User: A tryptophan sits in a loop just ahead of the Cys-Pro-Asp-Cys motif of my target, a bacterial mycoredoxin. I have a nanobody design directed at that patch.

Target: MIKMYTTSWCPDCVAAKTALKKKGLEFEEIDIEQTEGAAEYVMSVNGGRRSVPTLVYQGDAVSLSNFSRAKLDAYLEKHGLQGA

Starting nanobody: EVQLQASGGGLVQAGGSLRLSCAASGSLSHGYEMAWYRQSPGKERELVAKSDMYGIDYADSVKGRFTISNDAAKNTVDLQMNSLKPEDTAVYYCNAKYLALRGGGYDIEEVWGQGTQVTVSS

Predicted structure:
């Protein structure tokens, strides 16, 4: 299960969620403003930045901030995650 | 760097109206959320209203009486407060969260304005 760390007002987060839904990939959304410890985790994997969206799959955390389809596709290909 | 300047507070009788205004200086170019919070003596600061490009949210205690409006051209967020009650007495704070470009990606920054006192007499 892909985890996506987000905020509700972030355009890159909206774009990333839309792209995953279009590919038919399921994910757990974690709002870093609503989940205790989530912002701290995101900072710990992003060099101190609260960078969203951050994807996690099998322990591999990557920020897709400044979103592009190419960034998402590279991450998915790295993990063999293809549309259903 | 974003800075916030709040204005519009004052003393008003119950049932009256006030309009608070919050002006942002600096760039809010990629994504942001602006909000009004308030804090009464002896209580925790609470969200009153927030606005972003996806919607508006209000505290239950102010729904139907308060209206938040965002003017992107002026970089302002206003809070129109109608049908004021003594329990609305508080220091009101403007807040912004925004995306700042850092190291090839965006980071979330948060800034607070100085408080403005609203006092509603019965």
């Amino acid at each position: 299960m892909i985890k996506m760390y987000t905020t509700s007002w972030c355009p890159d987060c909206v774009a990333a969620k839309t792209a995953l839904k279009k590919k038919g990939l399921e994910f757990e959304e974690i709002d870093i403003e609503q989940t205790e410890g989530a912002a701290e985790y995101v900072m710990s994997v992003n060099g101190g930045r609260r960078s969203v969206p951050t994807l996690v799959y099998q322990g591999d955390a990557v920020s897709l901030s400044n979103f592009s389809r190419a960034k998402l596709d590279a991450y998915l290909e790295k993990h063999g995650l293809q549309g259903a | 760097e974003v800075q916030l300047q709040a204005s519009g507070g004052g003393l008003v009788q119950a049932g009256g109206s006030l309009r608070l205004s919050c002006a942002a200086s600096g760039s809010l170019s990629h994504g942001y959320e602006m909000a009004w919070y308030r804090q009464s003596p002896g209580k925790e600061r609470e969200l009153v209203a927030k606005s972003d490009m996806y919607g508006i949210d209000y505290a239950d205690s102010v729904k139907g009486r308060f209206t938040i409006s965002n003017d992107a051209a002026k970089n302002t967020v206003d809070l129109q407060m109608n049908s004021l009650k003594p329990e609305d007495t508080a220091v009101y704070y403007c807040n912004a969260k925004y995306l700042a470009l850092r190291g090839g990606g965006y980071d979330i920054e948060e800034v607070w304005g100085q408080g403005t006192q609203v006092t509603v007499s019965s």

How should I read your answers about changes to it?

Expert: Every structure and binding outcome here is computed, and none is measured in an assay. Residues are numbered sequentially along each chain, not by an antibody scheme, and that tryptophan is target Trp9. Each variant is compared with the working design, the best one so far.

User: Binder His30 in CDR1 grazes target Pro11 and Asp12, and Arg102 in CDR3 grazes target Arg49. What does His30→Asp/Arg102→Glu do to the strength of the complex?

Expert: It is predicted to weaken it greatly, leaving no reliable bound arrangement. An aspartate near target Asp12 could be repelled, but the two changes come together, so neither can be blamed alone.

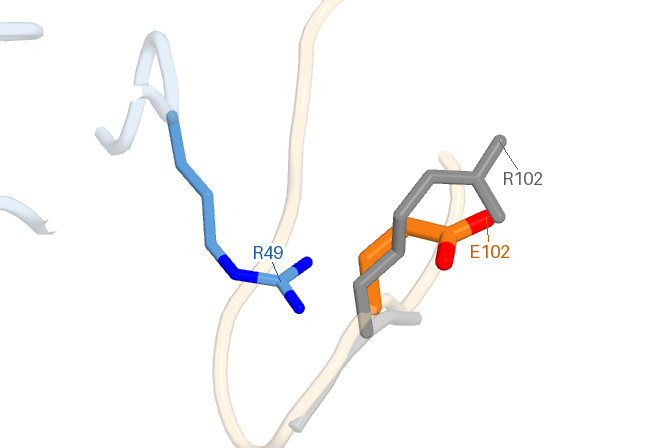
Arg102→Glu beside target Arg49, with the old side chain in gray, the new one in orange and the target in blue. Dashes in these pictures mark polar contacts in a single prediction; some don't hold up in repeat predictions, and the text doesn't count them.

User: Binder Tyr106 in CDR3 rests against target Asn66 and has backbone hydrogen bonds to Ser51 and Ser65. Is my colleague right that Tyr106→Ile binds more poorly?

Expert: Yes, far more poorly in the prediction, which no longer places the nanobody with confidence. Isoleucine branches close to the backbone and lacks a flat ring, so it may disturb both the packing and the loop shape behind those hydrogen bonds.

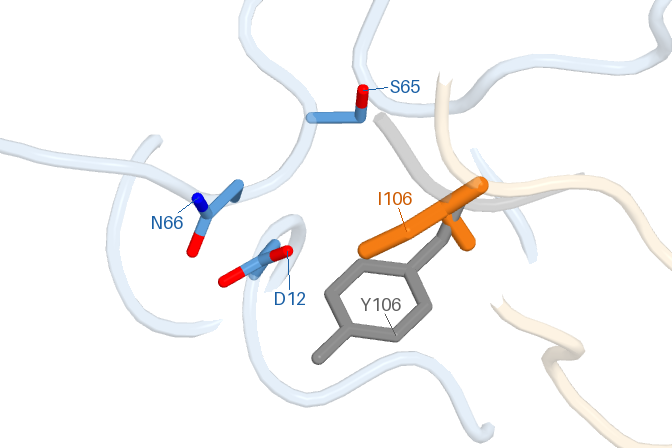
Tyr106→Ile with target Asp12, Ser65 and Asn66.

User: Binder Lys97 in CDR3 lies against target Trp9 and Glu33, forming a salt bridge with the latter. What's the likely effect of Lys97→Ile?

Expert: A large predicted loss in binding, with no dependable pose. Isoleucine cannot make the salt bridge. The binder's own Glu33 also lies near target Glu33, so removing the lysine probably leaves two acids close together with less to offset their repulsion.

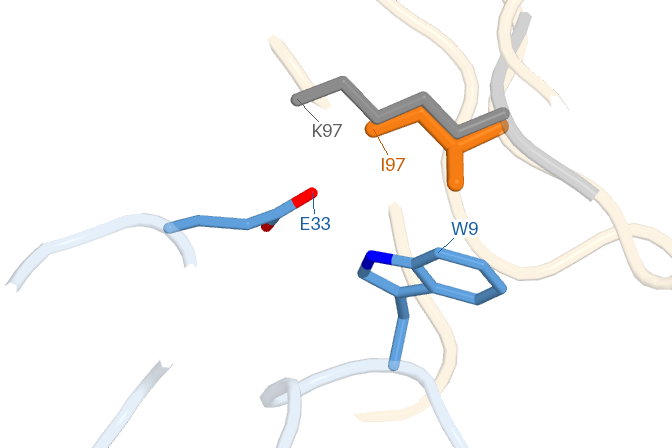
Lys97→Ile laid onto the earlier design's pose, with target Trp9 and Glu33.

User: In CDR3, Tyr98 only brushes target Trp9, and Gly104 only brushes target Asn66. In what direction, if any, would Tyr98→Ser/Gly104→His move binding?

Expert: Steeply downward, by the prediction, and the docking becomes uncertain. Such light contacts don't explain the drop. The tyrosine may support the loop, or the glycine may let it turn, but this variant cannot separate the two.

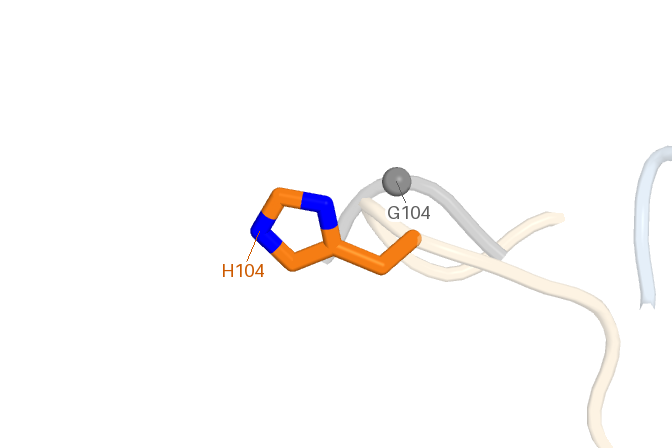
Gly104→His, with no target residue near enough to draw.

User: Binder Ile108 in CDR3 nestles against target Trp9 and Arg50, with a backbone hydrogen bond to Arg50. Before I order Ile108→Gln, does it hurt binding?

Expert: Yes, predicted binding suffers badly, and no convincing complex forms. The indole ring and the carbon stretch of the arginine plausibly suit a hydrophobic neighbour, whereas a polar amide would give up water for little return.

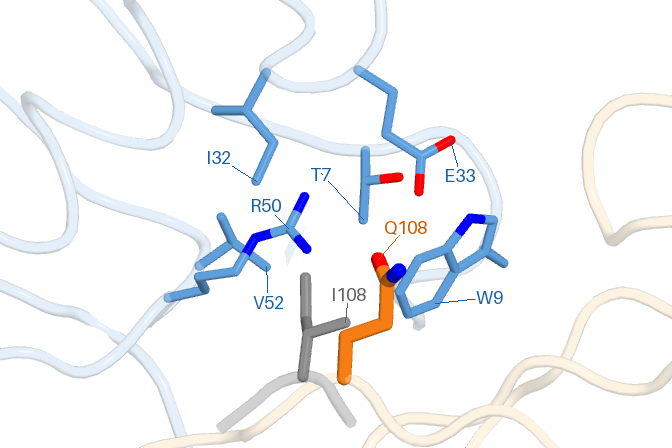
Ile108→Gln with target Trp9, Ile32, Arg50 and Val52 among its neighbours.

User: Binder Tyr54 in CDR2 leans on target Trp9 and on Val14 in the adjoining helix. Would you expect Tyr54→Gly to loosen the hold?

Expert: Yes, the modelled hold loosens greatly, and the binder's position becomes unclear. Glycine removes the entire side chain and adds flexibility, probably uncovering this hydrophobic patch.

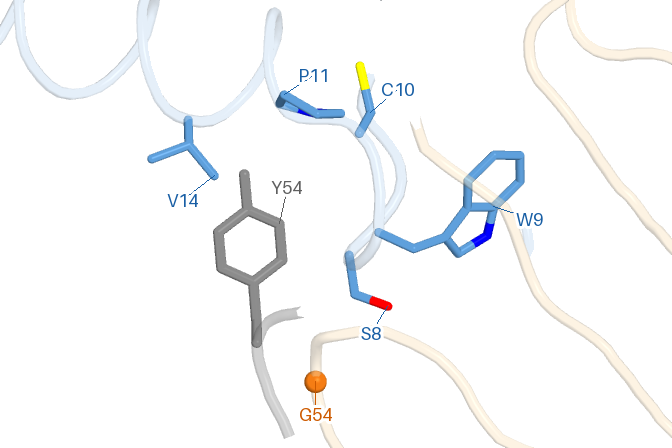
Tyr54→Gly with target Ser8, Trp9, Cys10, Pro11 and Val14.

User: In CDR1, Gly31 lightly touches target Trp9 and Pro11, and Tyr32 just reaches Trp9. What does Gly31→Leu/Tyr32→Ser do to the complex?

Expert: It weakens the predicted complex severely, with no trustworthy pose to inspect. Leucine might crowd the site, or losing the tyrosine might unsettle CDR1, but their shares are unknown. The starting sequence remains the working design.

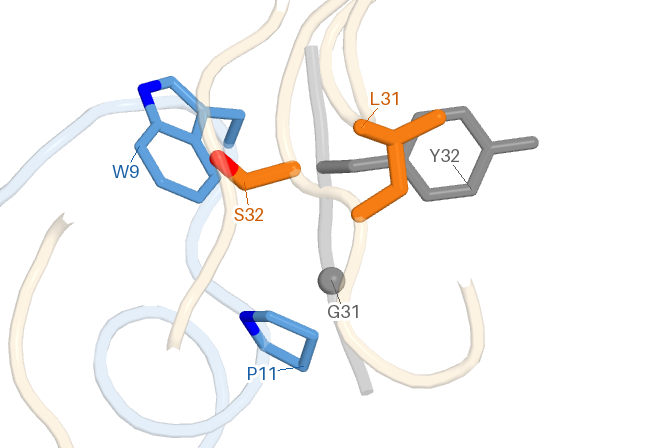
Gly31→Leu/Tyr32→Ser laid onto the earlier design's pose, with target Trp9 and Pro11.

User: In CDR3, Gly103 has no lasting target contact, while Asp107 lies against target Arg49 and hydrogen-bonds to the backbone of Arg50. My colleague thinks Gly103→Asp/Asp107→Tyr binds more poorly. Is that true?

Expert: No, it is predicted to bind more strongly, and both changes enter the working design. Asp103 forms a salt bridge with target Arg49, while Tyr107 gives up the hydrogen bond and rests on target Arg49 and Ser51. Binder Gly104 gains a backbone hydrogen bond to target Asn66, though binder Arg102 now sits near the like charge of Arg49. Arginine pairs well with both acids and aromatic rings, so either change could contribute.

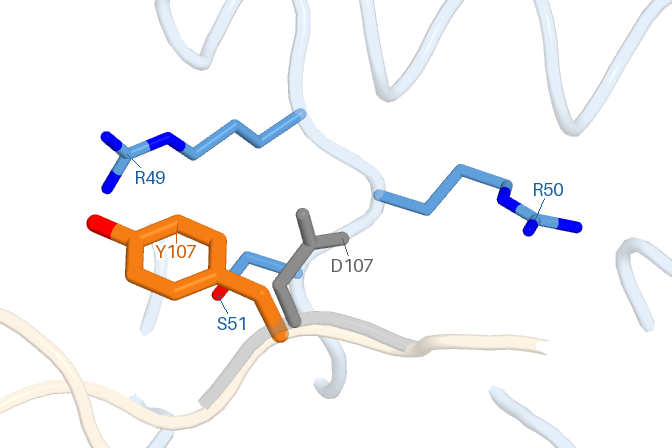
Asp107→Tyr with target Arg49, Arg50 and Ser51.

User: Binder Asp52 in CDR2 sits against target Trp9. What's the likely effect of Asp52→Thr?

Expert: A gain in predicted binding, so Thr52 is carried forward. It touches the same tryptophan, and the contacts alone don't explain the gain. A neutral side chain is probably easier than a carboxylate to shield from water beside the indole.

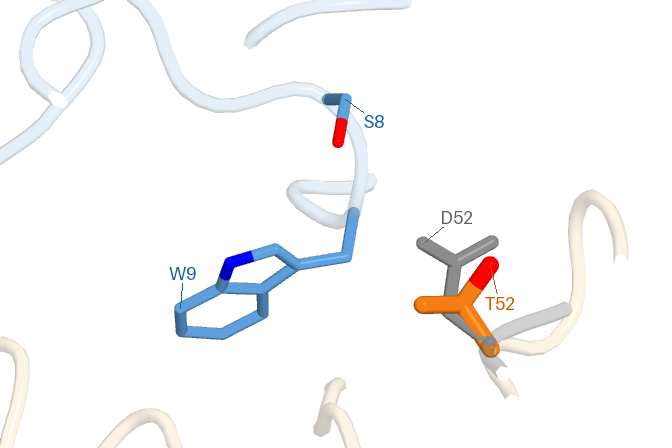
Asp52→Thr with target Ser8 and Trp9.

User: Binder Gly104 now has that backbone hydrogen bond to target Asn66. Which way, if any, would Gly104→Asp move binding?

Expert: Far downward in the prediction, with no well-defined docking. Glycine may allow a backbone shape or close approach that a side chain prevents. That would also fit the earlier paired variant containing His104.

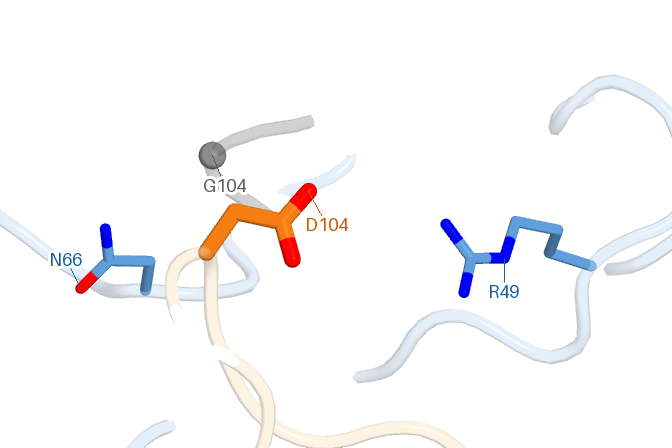
Gly104→Asp with target Arg49 and Asn66.

User: Binder Ile108 now contacts target Val52 as well as Trp9 and Arg50, and its backbone bonds to that of Arg50. Before Ile108→Asn goes on the order sheet, does it hurt?

Expert: Yes, computed binding falls sharply, and the pose is unreliable. As with glutamine, an amide seems a poor replacement for hydrocarbon in this largely nonpolar spot.

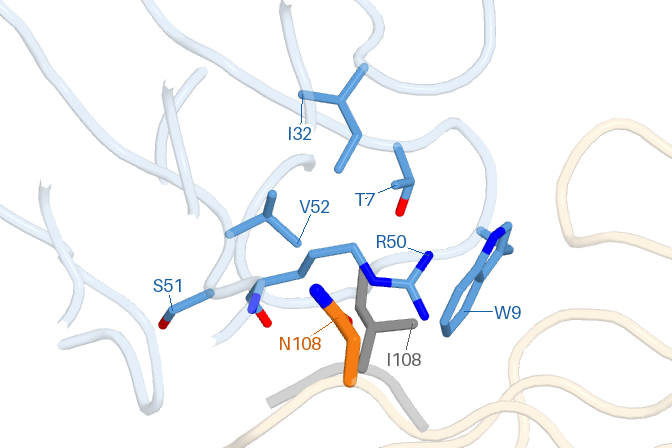
Ile108→Asn laid onto the earlier design's pose, with target residues including Trp9, Arg50 and Val52.

User: Binder Asp57 in CDR2 makes no consistent contact with the target. Would you expect Asp57→Thr to loosen the hold?

Expert: No, the predicted hold is about the same. Threonine also stays out of steady contact, which probably explains why losing the charge matters little here. The working design keeps Asp57.

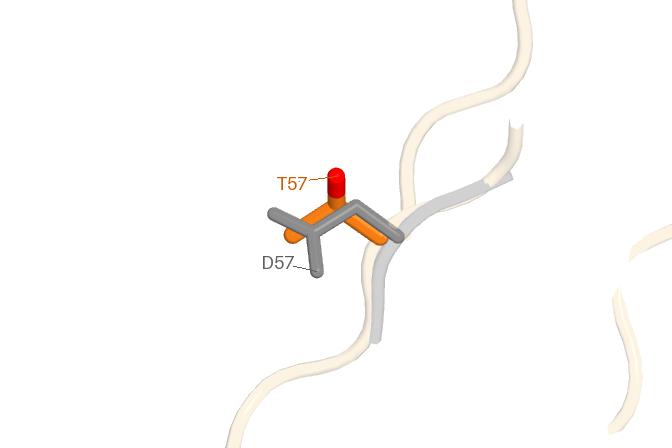
Asp57→Thr, with no target residue close enough to show.

User: Binder Thr52 rests against target Trp9. What does Thr52→Ser do to the strength of the complex?

Expert: It strengthens the modelled complex, and Ser52 joins the working design. The contact is still with Trp9, so the reason is an inference: serine stays neutral and sheds a methyl group, perhaps letting the indole settle more comfortably. That fits serine ahead of threonine, and threonine ahead of aspartate.

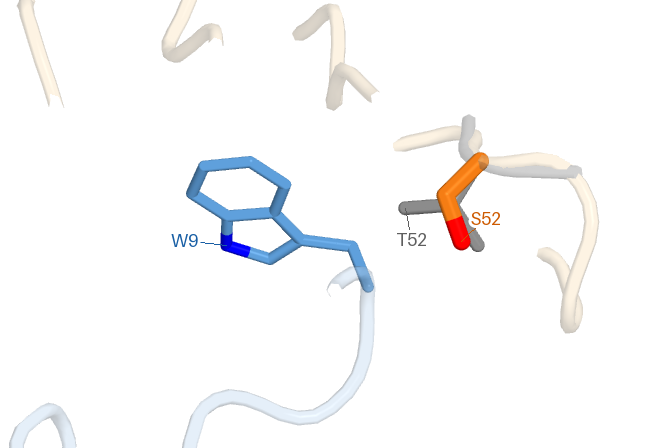
Thr52→Ser with target Trp9.

User: Binder Tyr54 now covers target Trp9, Pro11 and Val14. Does Tyr54→Asn bind more poorly, as my colleague suspects?

Expert: Yes, the prediction agrees with your colleague. Asn54 touches target Ser8 instead, while binder Met53 picks up contacts with target Trp9 and Pro11. Methionine may partly cover for the missing ring, which could explain a milder loss than with glycine, although that variant comes from an earlier working design. Tyr54 stays.

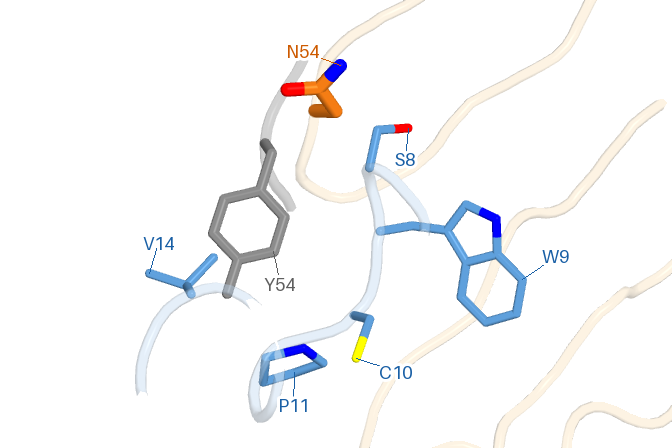
Tyr54→Asn with target Ser8, Trp9, Cys10, Pro11 and Val14.

User: Binder Tyr107 lies on target Arg49 and Ser51. What's the likely effect of the reversal Tyr107→Asp?

Expert: A large loss in predicted binding. Aspartate still touches target Arg49 and regains the hydrogen bond to the Arg50 backbone, but loses Ser51. Since binder Asp103 is still present, this shows that the tyrosine matters in its own right. Its broad ring probably offers more than the hydrogen bond does.

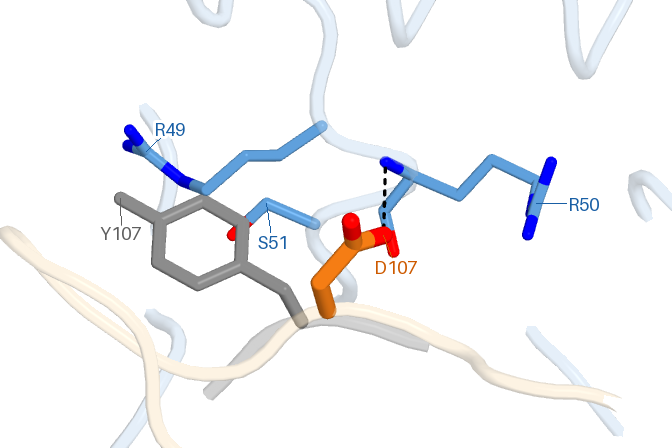
Tyr107→Asp with target Arg49, Arg50 and Ser51.

User: Binder Ile108 still meets target Trp9, Arg50 and Val52, with its backbone bond intact. In what direction would Ile108→Glu move binding, if at all?

Expert: Sharply downward, as computed, with no credible bound pose. Any attraction to target Arg50 apparently fails to repay the cost of putting a charge beside Trp9 and Val52. Glutamine, asparagine and glutamate all suggest a need for nonpolar packing here.

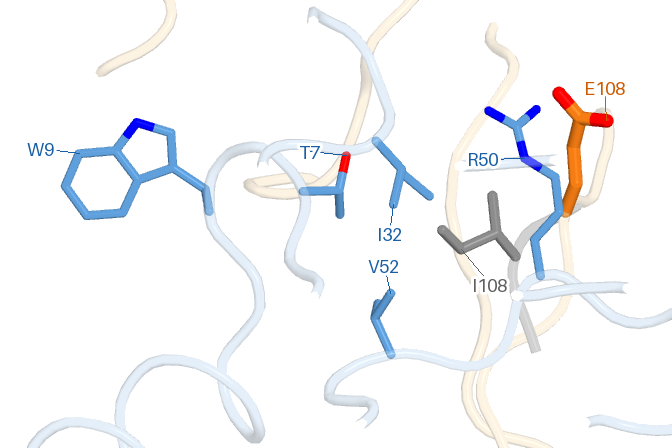
Ile108→Glu with target Thr7, Trp9, Ile32, Arg50 and Val52.

User: Binder Leu99 in CDR3 fits against target Trp9 and Cys10. Before I order Leu99→Phe, does it hurt binding?

Expert: Yes, binding is expected to suffer greatly. Phenylalanine keeps the contact with Trp9 but loses Cys10. Both side chains are hydrophobic, so shape is the likely issue: the larger, rigid ring may not fit where the leucine does.

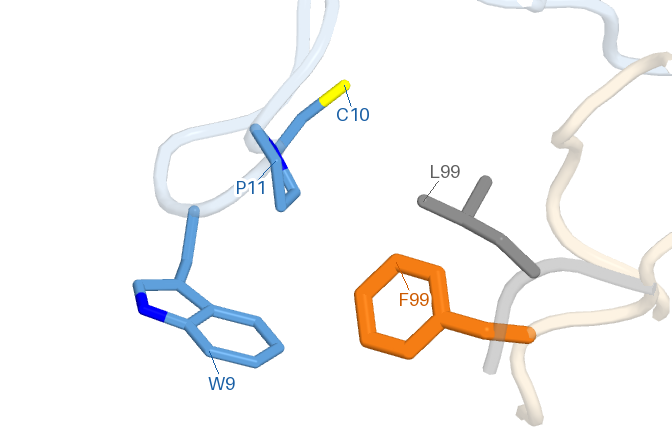
Leu99→Phe with target Trp9, Cys10 and Pro11.

User: Which design comes out best overall?

Expert: The one carrying Asp52→Ser/Gly103→Asp/Asp107→Tyr. It is predicted to bind far better than the start, with a confidently modelled interface.

Final nanobody: EVQLQASGGGLVQAGGSLRLSCAASGSLSHGYEMAWYRQSPGKERELVAKSSMYGIDYADSVKGRFTISNDAAKNTVDLQMNSLKPEDTAVYYCNAKYLALRDGGYYIEEVWGQGTQVTVSS

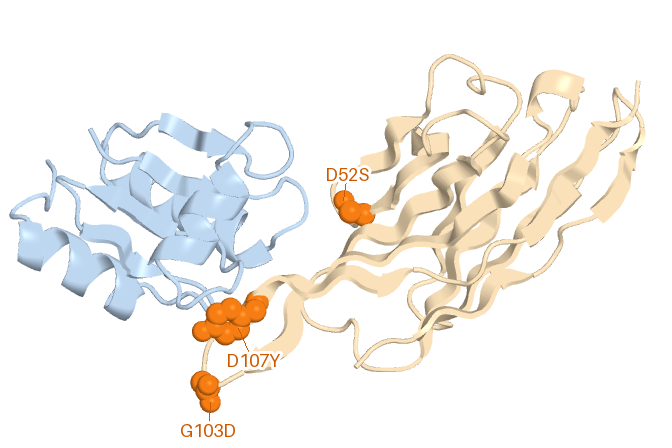
The whole final complex, with the target in pale blue, the binder in pale orange and the side chains that differ from the start as orange spheres.

User: What does this target want from a binder?

Expert: The predictions favor a close-fitting enclosure around target Trp9. On the binder, that means small, neutral Ser52, aromatic Tyr54 reaching target Pro11 and Val14, Leu99 reaching target Cys10, and hydrophobic Ile108 against target Arg50 and Val52. Binder Lys97 adds packing on the tryptophan and a positive charge for target Glu33.

Along the neighbouring target loops, they favor aromatic rings and backbone hydrogen bonds from CDR3. Tyr107 lies on target Arg49 and Ser51, Tyr106 engages target Ser51, Ser65 and Asn66, and Gly104 bonds to Asn66. Binder His30 hydrogen-bonds to target Asp12 in the final model, but its contribution is never isolated. Neither is that of binder Asp103, whose salt bridge is not among the final contacts.

The predictions argue against polar or charged replacements at binder position 108, an acid at 52, 104 or 107, a bulky ring at 99, and giving up Lys97 or the rings at 54 and 106.